User: Which surface of the target, a DsrE family protein from a Nitrospinota bacterium, does the starting nanobody cover?
Target sequence: MAKKLGILLFNGPDSQDVHTAIGLAESALARGVEVDIFMMHKAVLNSAVPALEALADKGARITVCAHNADQLKAARSEKFHYGSQYDHANIVADSDRYLAFV
Starting nanobody: EVQLQASGGGLVQAGGSLRLSCAASGSDFNVLTRAWYRQSPGKERELVAKSADGRTTYADSVKGRFTISNDAAKNTVDLQMNSLKPEDTAVYYCNALVVYRAGGVLVYDNVWGQGTQVTVSS

Reply: Mainly the target's last strand, Arg97 to Phe101, with the loop leading into it and neighbouring helix residues. The nanobody reaches it with CDR3, its third variable loop, which holds every binder position discussed here. The backbones of binder Leu106, Tyr108 and Asn110 hydrogen-bond with those of target Ala100, Tyr98 and Asp96, much as neighbouring strands pair. Between them, Val105 rests on Leu99 and Phe101, Val107 on Arg97 and Leu99, and Asp109 forms a salt bridge with Arg97. Numbering simply counts along each chain. All of this, structures and binding outcomes alike, is calculated; nothing here has been measured.

User: Take L106D/Y108V. Leu106 has its backbone bond to Ala100; Tyr108 has one to Tyr98 and also lies against that residue. True or false: this pair would boost the binder's predicted affinity for the target.

Reply: False; predicted affinity goes down, by a large margin, so the starting design stays the best design so far. The model finds no reliable placement for the pair, so there are no new contacts to read. Asp106 puts a charge where a greasy side chain was, and Val108 is smaller than tyrosine; either could hurt, and the pair doesn't say which does.

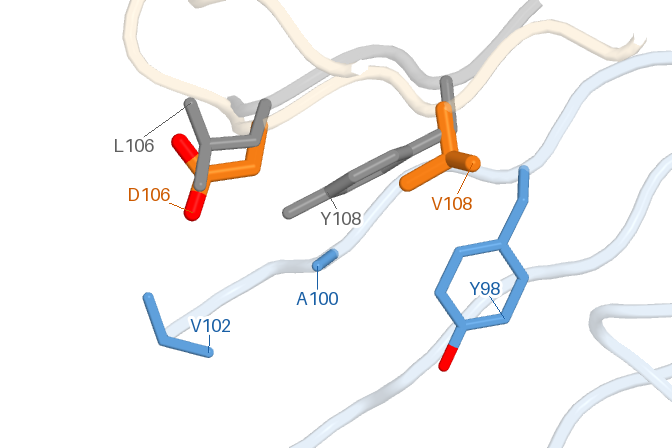
Binder replacements L106D and Y108V near target Tyr98, Ala100 and Val102, with old side chains gray, new ones orange and the target blue. The close-ups each come from a single predicted structure, whose polar contacts are dashed; a bond that most other predictions lack is treated as absent in the text.

User: Next, Y108L/D109A. Tyr108 covers target Tyr98, and Asp109 holds the salt bridge to Arg97. Does the pair weaken or strengthen predicted binding?

Reply: Weakens, and the predicted loss is large. The starting design still leads. Again the modelled position can't be trusted in detail. Alanine has no charge to offer Arg97, which is a likely part of the problem, but Leu108 arrived with it and may share the blame.

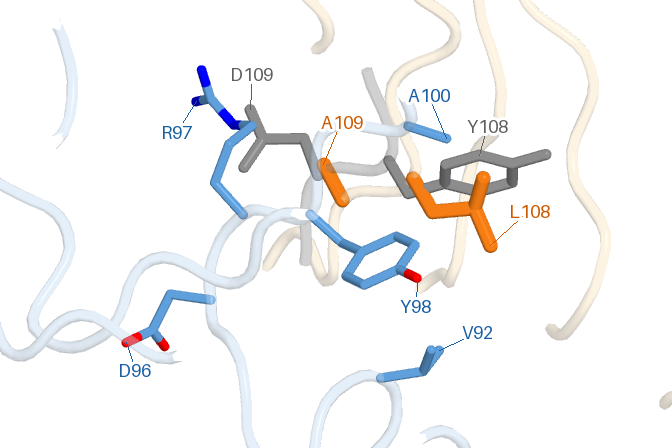
Binder replacements Y108L and D109A, with target Val92, Asp96, Arg97, Tyr98 and Ala100.

User: Now L106R alone. Leu106's listed contact is the backbone bond with Ala100. Does predicted binding survive intact?

Reply: Yes, intact: the prediction is about level, and the starting design is kept. Arg106 makes the same backbone bond to Ala100. That bond doesn't depend directly on the side chain, which probably explains why such a different residue is tolerated.

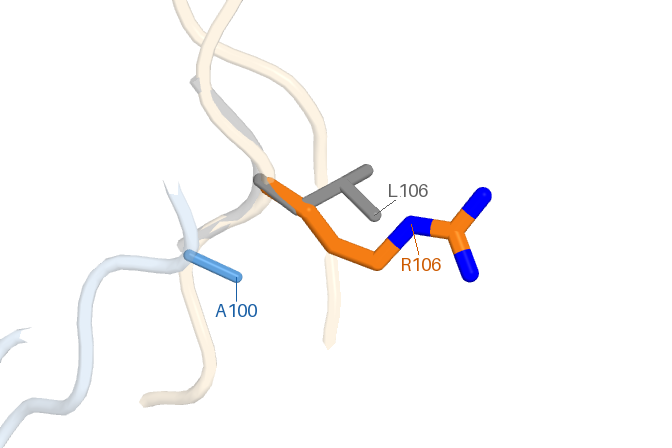
Binder replacement L106R beside target Ala100.

User: Then Y100W/V107K. Tyr100 has only marginal contact with target Arg97, while Val107 sits against Arg97 and Leu99. True or false: the pair would boost predicted affinity.

Reply: False; predicted affinity drops sharply, and the starting design remains the best so far. No dependable pose emerges. Lys107 would bring a positive charge towards Arg97, also positive, so repulsion is a reasonable suspicion. The contribution of Trp100 can't be separated.

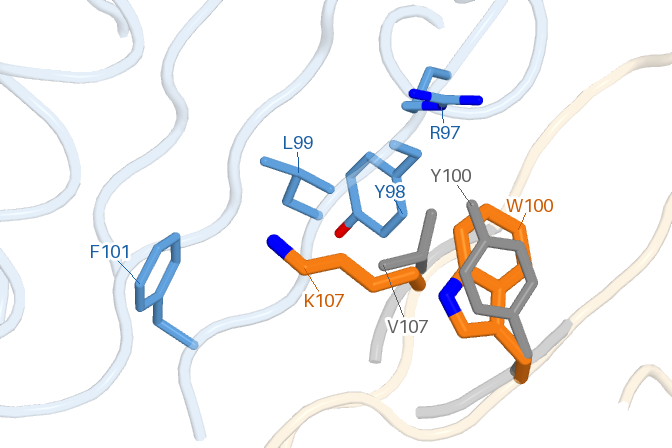
Binder replacements Y100W and V107K laid onto the earlier design's pose, near target Arg97, Tyr98, Leu99 and Phe101.

User: What about D109S by itself? Asp109 is the salt-bridge partner of Arg97. Does it weaken or strengthen predicted binding?

Reply: Weakens, with a large predicted loss; the starting design stays. The model no longer places the binder with confidence. Here one replacement stands alone, so the loss belongs to position 109. Serine is polar but uncharged, and losing the attraction to Arg97 is the likely reason.

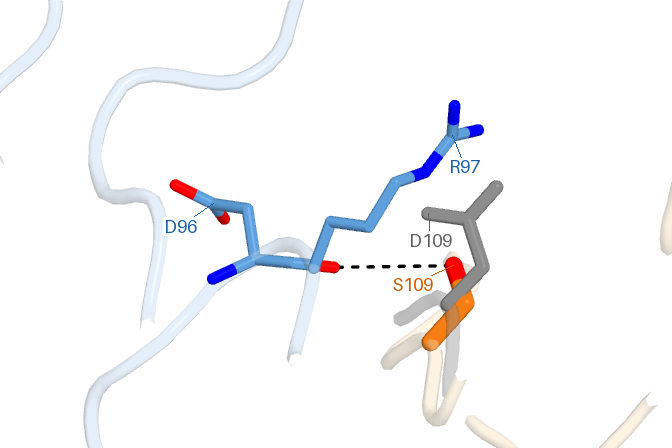
Binder replacement D109S, with target Asp96 and Arg97.

User: Consider Y108R. Tyr108 pairs with Tyr98 through its backbone and rests on it. Does predicted binding survive?

Reply: Yes, and it improves, by a large predicted margin. Y108R is carried forward as the best design so far. Arg108 keeps the backbone bond and the contact with Tyr98, while its side chain adds a hydrogen bond to the backbone of Val92 and lies against that residue. The likely gain is reach: a long, polar side chain finds a partner that tyrosine didn't.

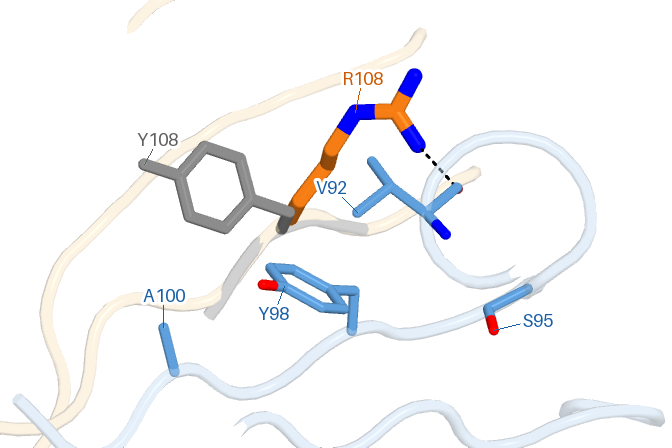
Binder replacement Y108R, with target Val92, Ser95, Tyr98 and Ala100.

User: From there, L106F/R108L. Leu106 has the backbone bond to Ala100, and Arg108 has its contacts with Val92 and Tyr98. True or false: this pair would boost predicted affinity.

Reply: False; predicted affinity goes down, and far down. The Arg108 design is kept. No trustworthy pose comes out. Leucine can't make arginine's side-chain hydrogen bond, which may account for some of the loss, though Phe106 changed at the same time.

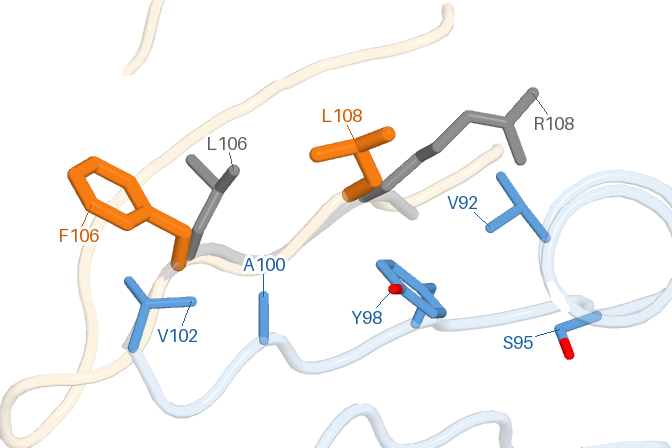
Binder replacements L106F and R108L, with target Val92, Ser95, Tyr98, Ala100 and Val102.

User: Try Y100E/L106F. Tyr100 only grazes Arg97; Leu106 bonds to Ala100 through its backbone. Does the pair weaken or strengthen predicted binding?

Reply: Weakens, again by a large predicted margin, so the Arg108 design remains best. Phe106 keeps the backbone bond and even gains contact with Ala100. Glu100, despite a charge opposite to Arg97's, settles on nothing, and Arg108 loses its contact with Val92. Those changes look too small to explain so large a drop, and the pair can't be split.

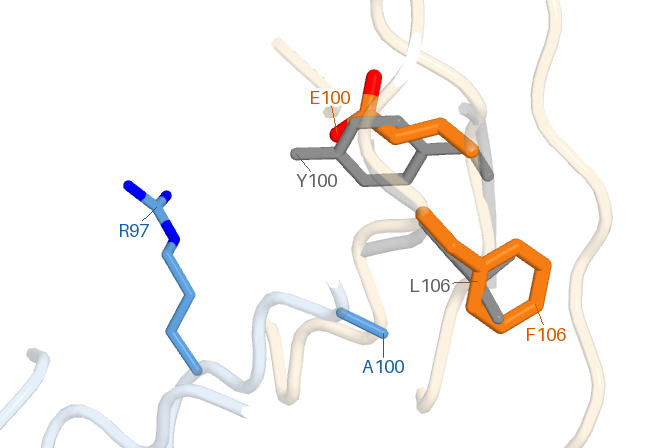
Binder replacements Y100E and L106F, with target Arg97 and Ala100.

User: Next, V105I/N110K. Val105 covers Leu99 and Phe101; Asn110 pairs with Asp96 by backbone and touches it. Does predicted binding survive?

Reply: Yes, and it improves plainly in the prediction. Both replacements are carried forward. Ile105 covers the same two residues, while Lys110 keeps its contacts with Asp96 and adds a side-chain hydrogen bond to the backbone of Ala93. Lysine's positive charge also suits a stretch containing Asp94 and Asp96. The new contact points to Lys110, but the gain belongs to the pair.

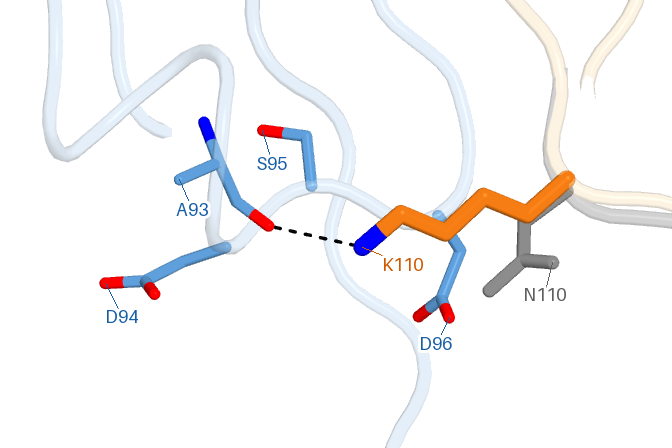
Binder replacement N110K, with target Ala93, Asp94, Ser95 and Asp96.

User: On that design, I105L/R108L. Ile105 covers Leu99 and Phe101; Arg108 now touches Val92 and Tyr98 and keeps its backbone bond. True or false: the pair would boost predicted affinity.

Reply: False; predicted affinity falls a long way, and the Ile105/Lys110 design stays. Leu105 keeps Phe101 but loses Leu99, and Leu108 keeps Tyr98 but loses Val92. The shorter, uncharged Leu108 probably reaches less far than arginine, though both positions lose contact.

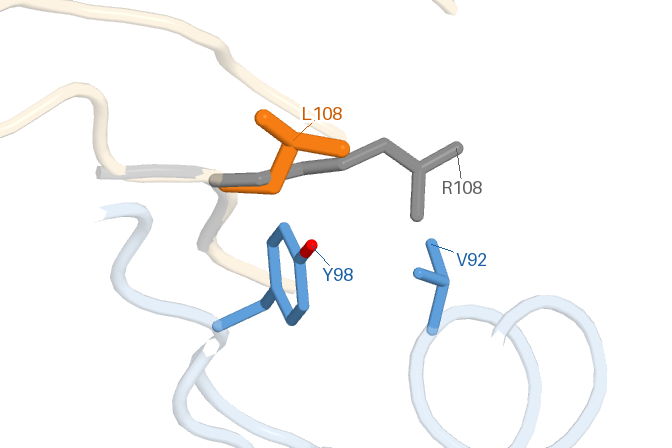
Binder replacement R108L, with target Val92 and Tyr98.

User: L106R again, now on this design, where Leu106 still has just its backbone bond to Ala100. Does it weaken or strengthen predicted binding?

Reply: Neither; it's steady in the prediction, and the best design so far doesn't change. Arg106 keeps the backbone bond and also lies against Val102. That extra contact seems to be worth little by itself.

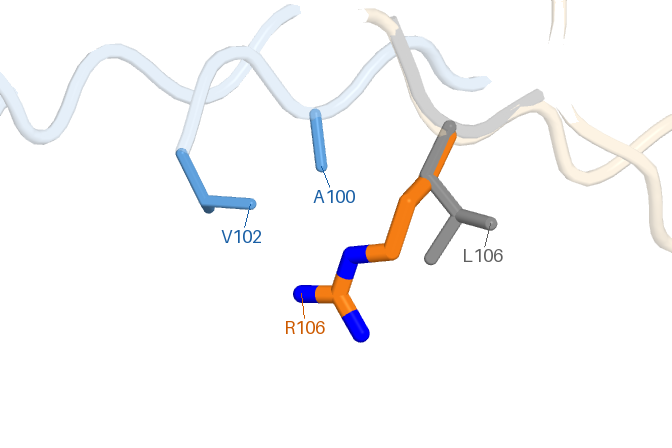
Binder replacement L106R, with target Ala100 and Val102.

User: And R108E? Arg108 lies against Val92 and Tyr98 and pairs with Tyr98 by backbone. Does predicted binding survive intact?

Reply: No, it weakens, a plain predicted loss, so Arg108 stays. Glu108 keeps both contacts with Tyr98 but loses Val92. It is shorter than arginine and carries the opposite charge, and either difference could be responsible.

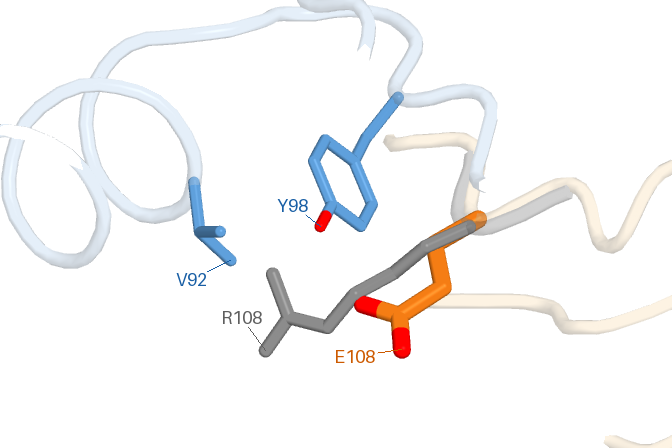
Binder replacement R108E, with target Val92 and Tyr98.

User: Then K110D. Lys110 bonds to the backbone of Ala93 through its side chain, and pairs with and touches Asp96. True or false: it would boost predicted affinity.

Reply: False; predicted affinity goes down, by a large margin, and Lys110 is kept. Asp110 still pairs with Asp96, but the bond to Ala93 is gone and two negative charges now sit close together. Arg108 picks up a hydrogen bond to the backbone of Ser95, which doesn't make up for it. Repulsion is the likely cause.

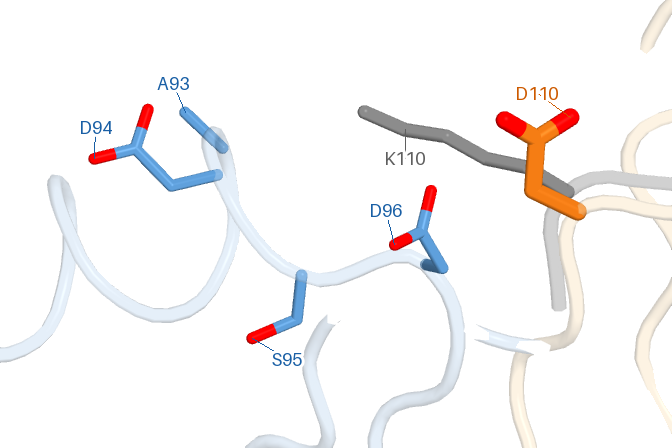
Binder replacement K110D, with target Ala93, Asp94, Ser95 and Asp96.

User: What of V107L/R108L? Val107 rests on Arg97 and Leu99, and Arg108 on Val92 and Tyr98. Does the pair weaken or strengthen predicted binding?

Reply: Weakens, with a large predicted loss; the best design so far stands. The pose is too uncertain to show contacts. Losing Arg108 is a plausible contributor, but the bulkier Leu107 may matter as well.

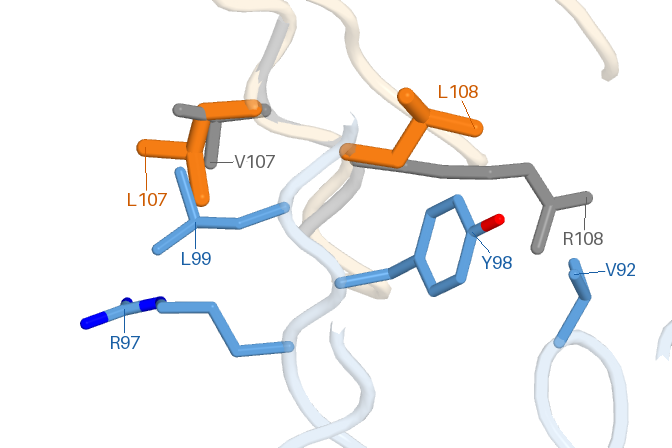
Binder replacements V107L and R108L, with target Val92, Arg97, Tyr98 and Leu99.

User: D109Y next. Asp109 makes the salt bridge with Arg97. Does predicted binding survive the change?

Reply: No, it weakens plainly in the prediction, and Asp109 stays. Tyr109 does lie against Arg97, but Val107 loses its own contact there. Touching Arg97 seems a poor substitute for the opposite charge.

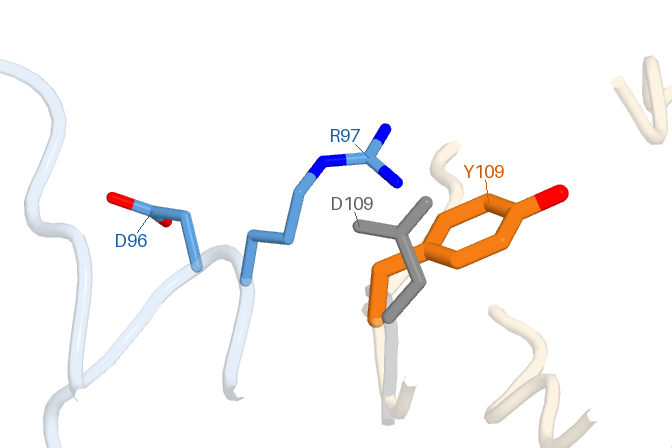
Binder replacement D109Y, with target Asp96 and Arg97.

User: Consider G104K/L106R. Gly104 has only slight contact with Ala100 and Val102; Leu106 has its backbone bond to Ala100. True or false: the pair would boost predicted affinity.

Reply: True, predicted affinity goes up, a plain gain, and both replacements are carried forward. Lys104 forms a salt bridge with target Asp17, while Arg106 keeps its backbone bond and lies against Val102. L106R alone was level on this same design, so the gain probably comes from Lys104's charge, or from the two together.

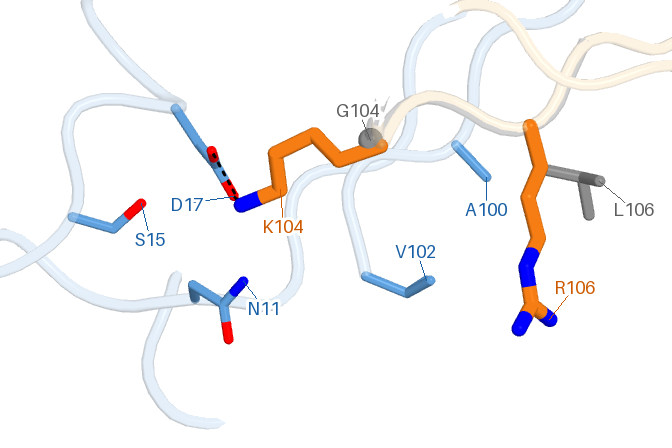
Binder replacements G104K and L106R, with target Asn11, Ser15, Asp17, Ala100 and Val102.

User: Now D109R/K110S. Asp109 touches and salt-bridges Arg97; Lys110 bonds to the backbones of Ala93 and Ser95 and lies against Ser95 and Asp96. Does the pair weaken or strengthen predicted binding?

Reply: Weakens, by a large predicted margin, so the Lys104/Arg106 design stays. No firm pose is left to inspect. Arg109 would set positive against positive at Arg97, a likely fault, while Ser110 is too short to reach as lysine does. Their shares can't be told apart.

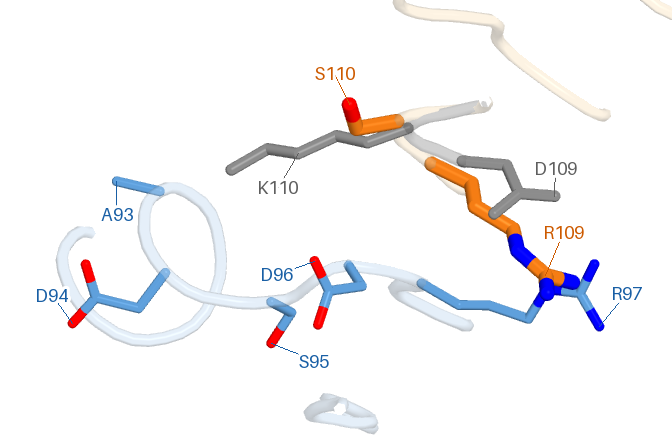
Binder replacements D109R and K110S laid onto the earlier design's pose, with target Ala93, Asp94, Ser95, Asp96 and Arg97.

User: And V107F/D109T? Val107 rests on Leu99, and Asp109 holds Arg97. Does predicted binding survive intact?

Reply: No, it weakens, and the predicted drop is large. The Lys104/Arg106 design is kept. The model gives no settled position. Threonine lacks the charge that Arg97 attracts, a probable cause, though the much larger Phe107 could also be at fault.

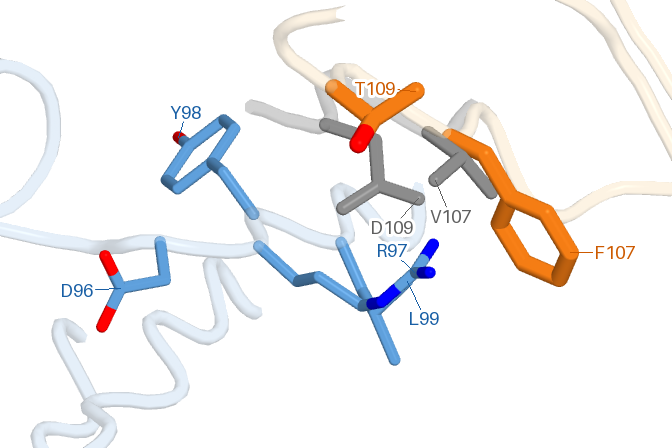
Binder replacements V107F and D109T, with target Asp96, Arg97, Tyr98 and Leu99.

User: So which design comes out on top overall?

Reply: The one carrying G104K, V105I, L106R, Y108R and N110K, predicted to bind far better than the start.
Final nanobody: EVQLQASGGGLVQAGGSLRLSCAASGSDFNVLTRAWYRQSPGKERELVAKSADGRTTYADSVKGRFTISNDAAKNTVDLQMNSLKPEDTAVYYCNALVVYRAGKIRVRDKVWGQGTQVTVSS

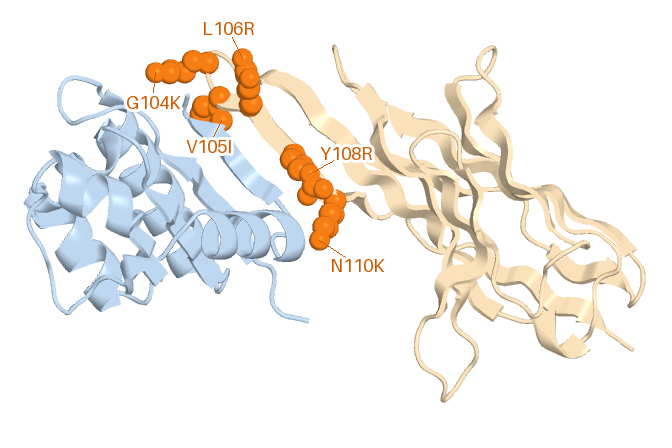
The whole complex, target pale blue and nanobody pale orange, with the side chains that differ from the start as orange spheres.

User: What does this target want from a binder, then?

Reply: The predictions favor a CDR3 strand that pairs with the target's last strand and puts the right charge at each point. Position 109 needs a negative charge facing Arg97: serine and tyrosine each fail alone, and alanine, arginine and threonine fail in pairs. Position 108 favors a long, positive side chain that reaches Val92; glutamate is worse alone, and leucine loses in every pair that includes it. Position 110 favors lysine, near Asp96 and the backbone of Ala93, and aspartate there should be avoided. Lysine at 104 probably helps by meeting Asp17, though it was only tried together with Arg106.

Position 105 suits a greasy, branched side chain against Leu99 and Phe101; isoleucine came in with Lys110, so its own value is unproven. Valine at 107 is the safe choice, since lysine, leucine and phenylalanine all appear in losing pairs, none tested alone. Position 106 is more forgiving: leucine and arginine score alike in the predictions, while aspartate and phenylalanine appear only in losing pairs. Tyrosine at 100 is best left alone, on similarly unseparated evidence. Above all, avoid placing like charges against Arg97 or Asp96.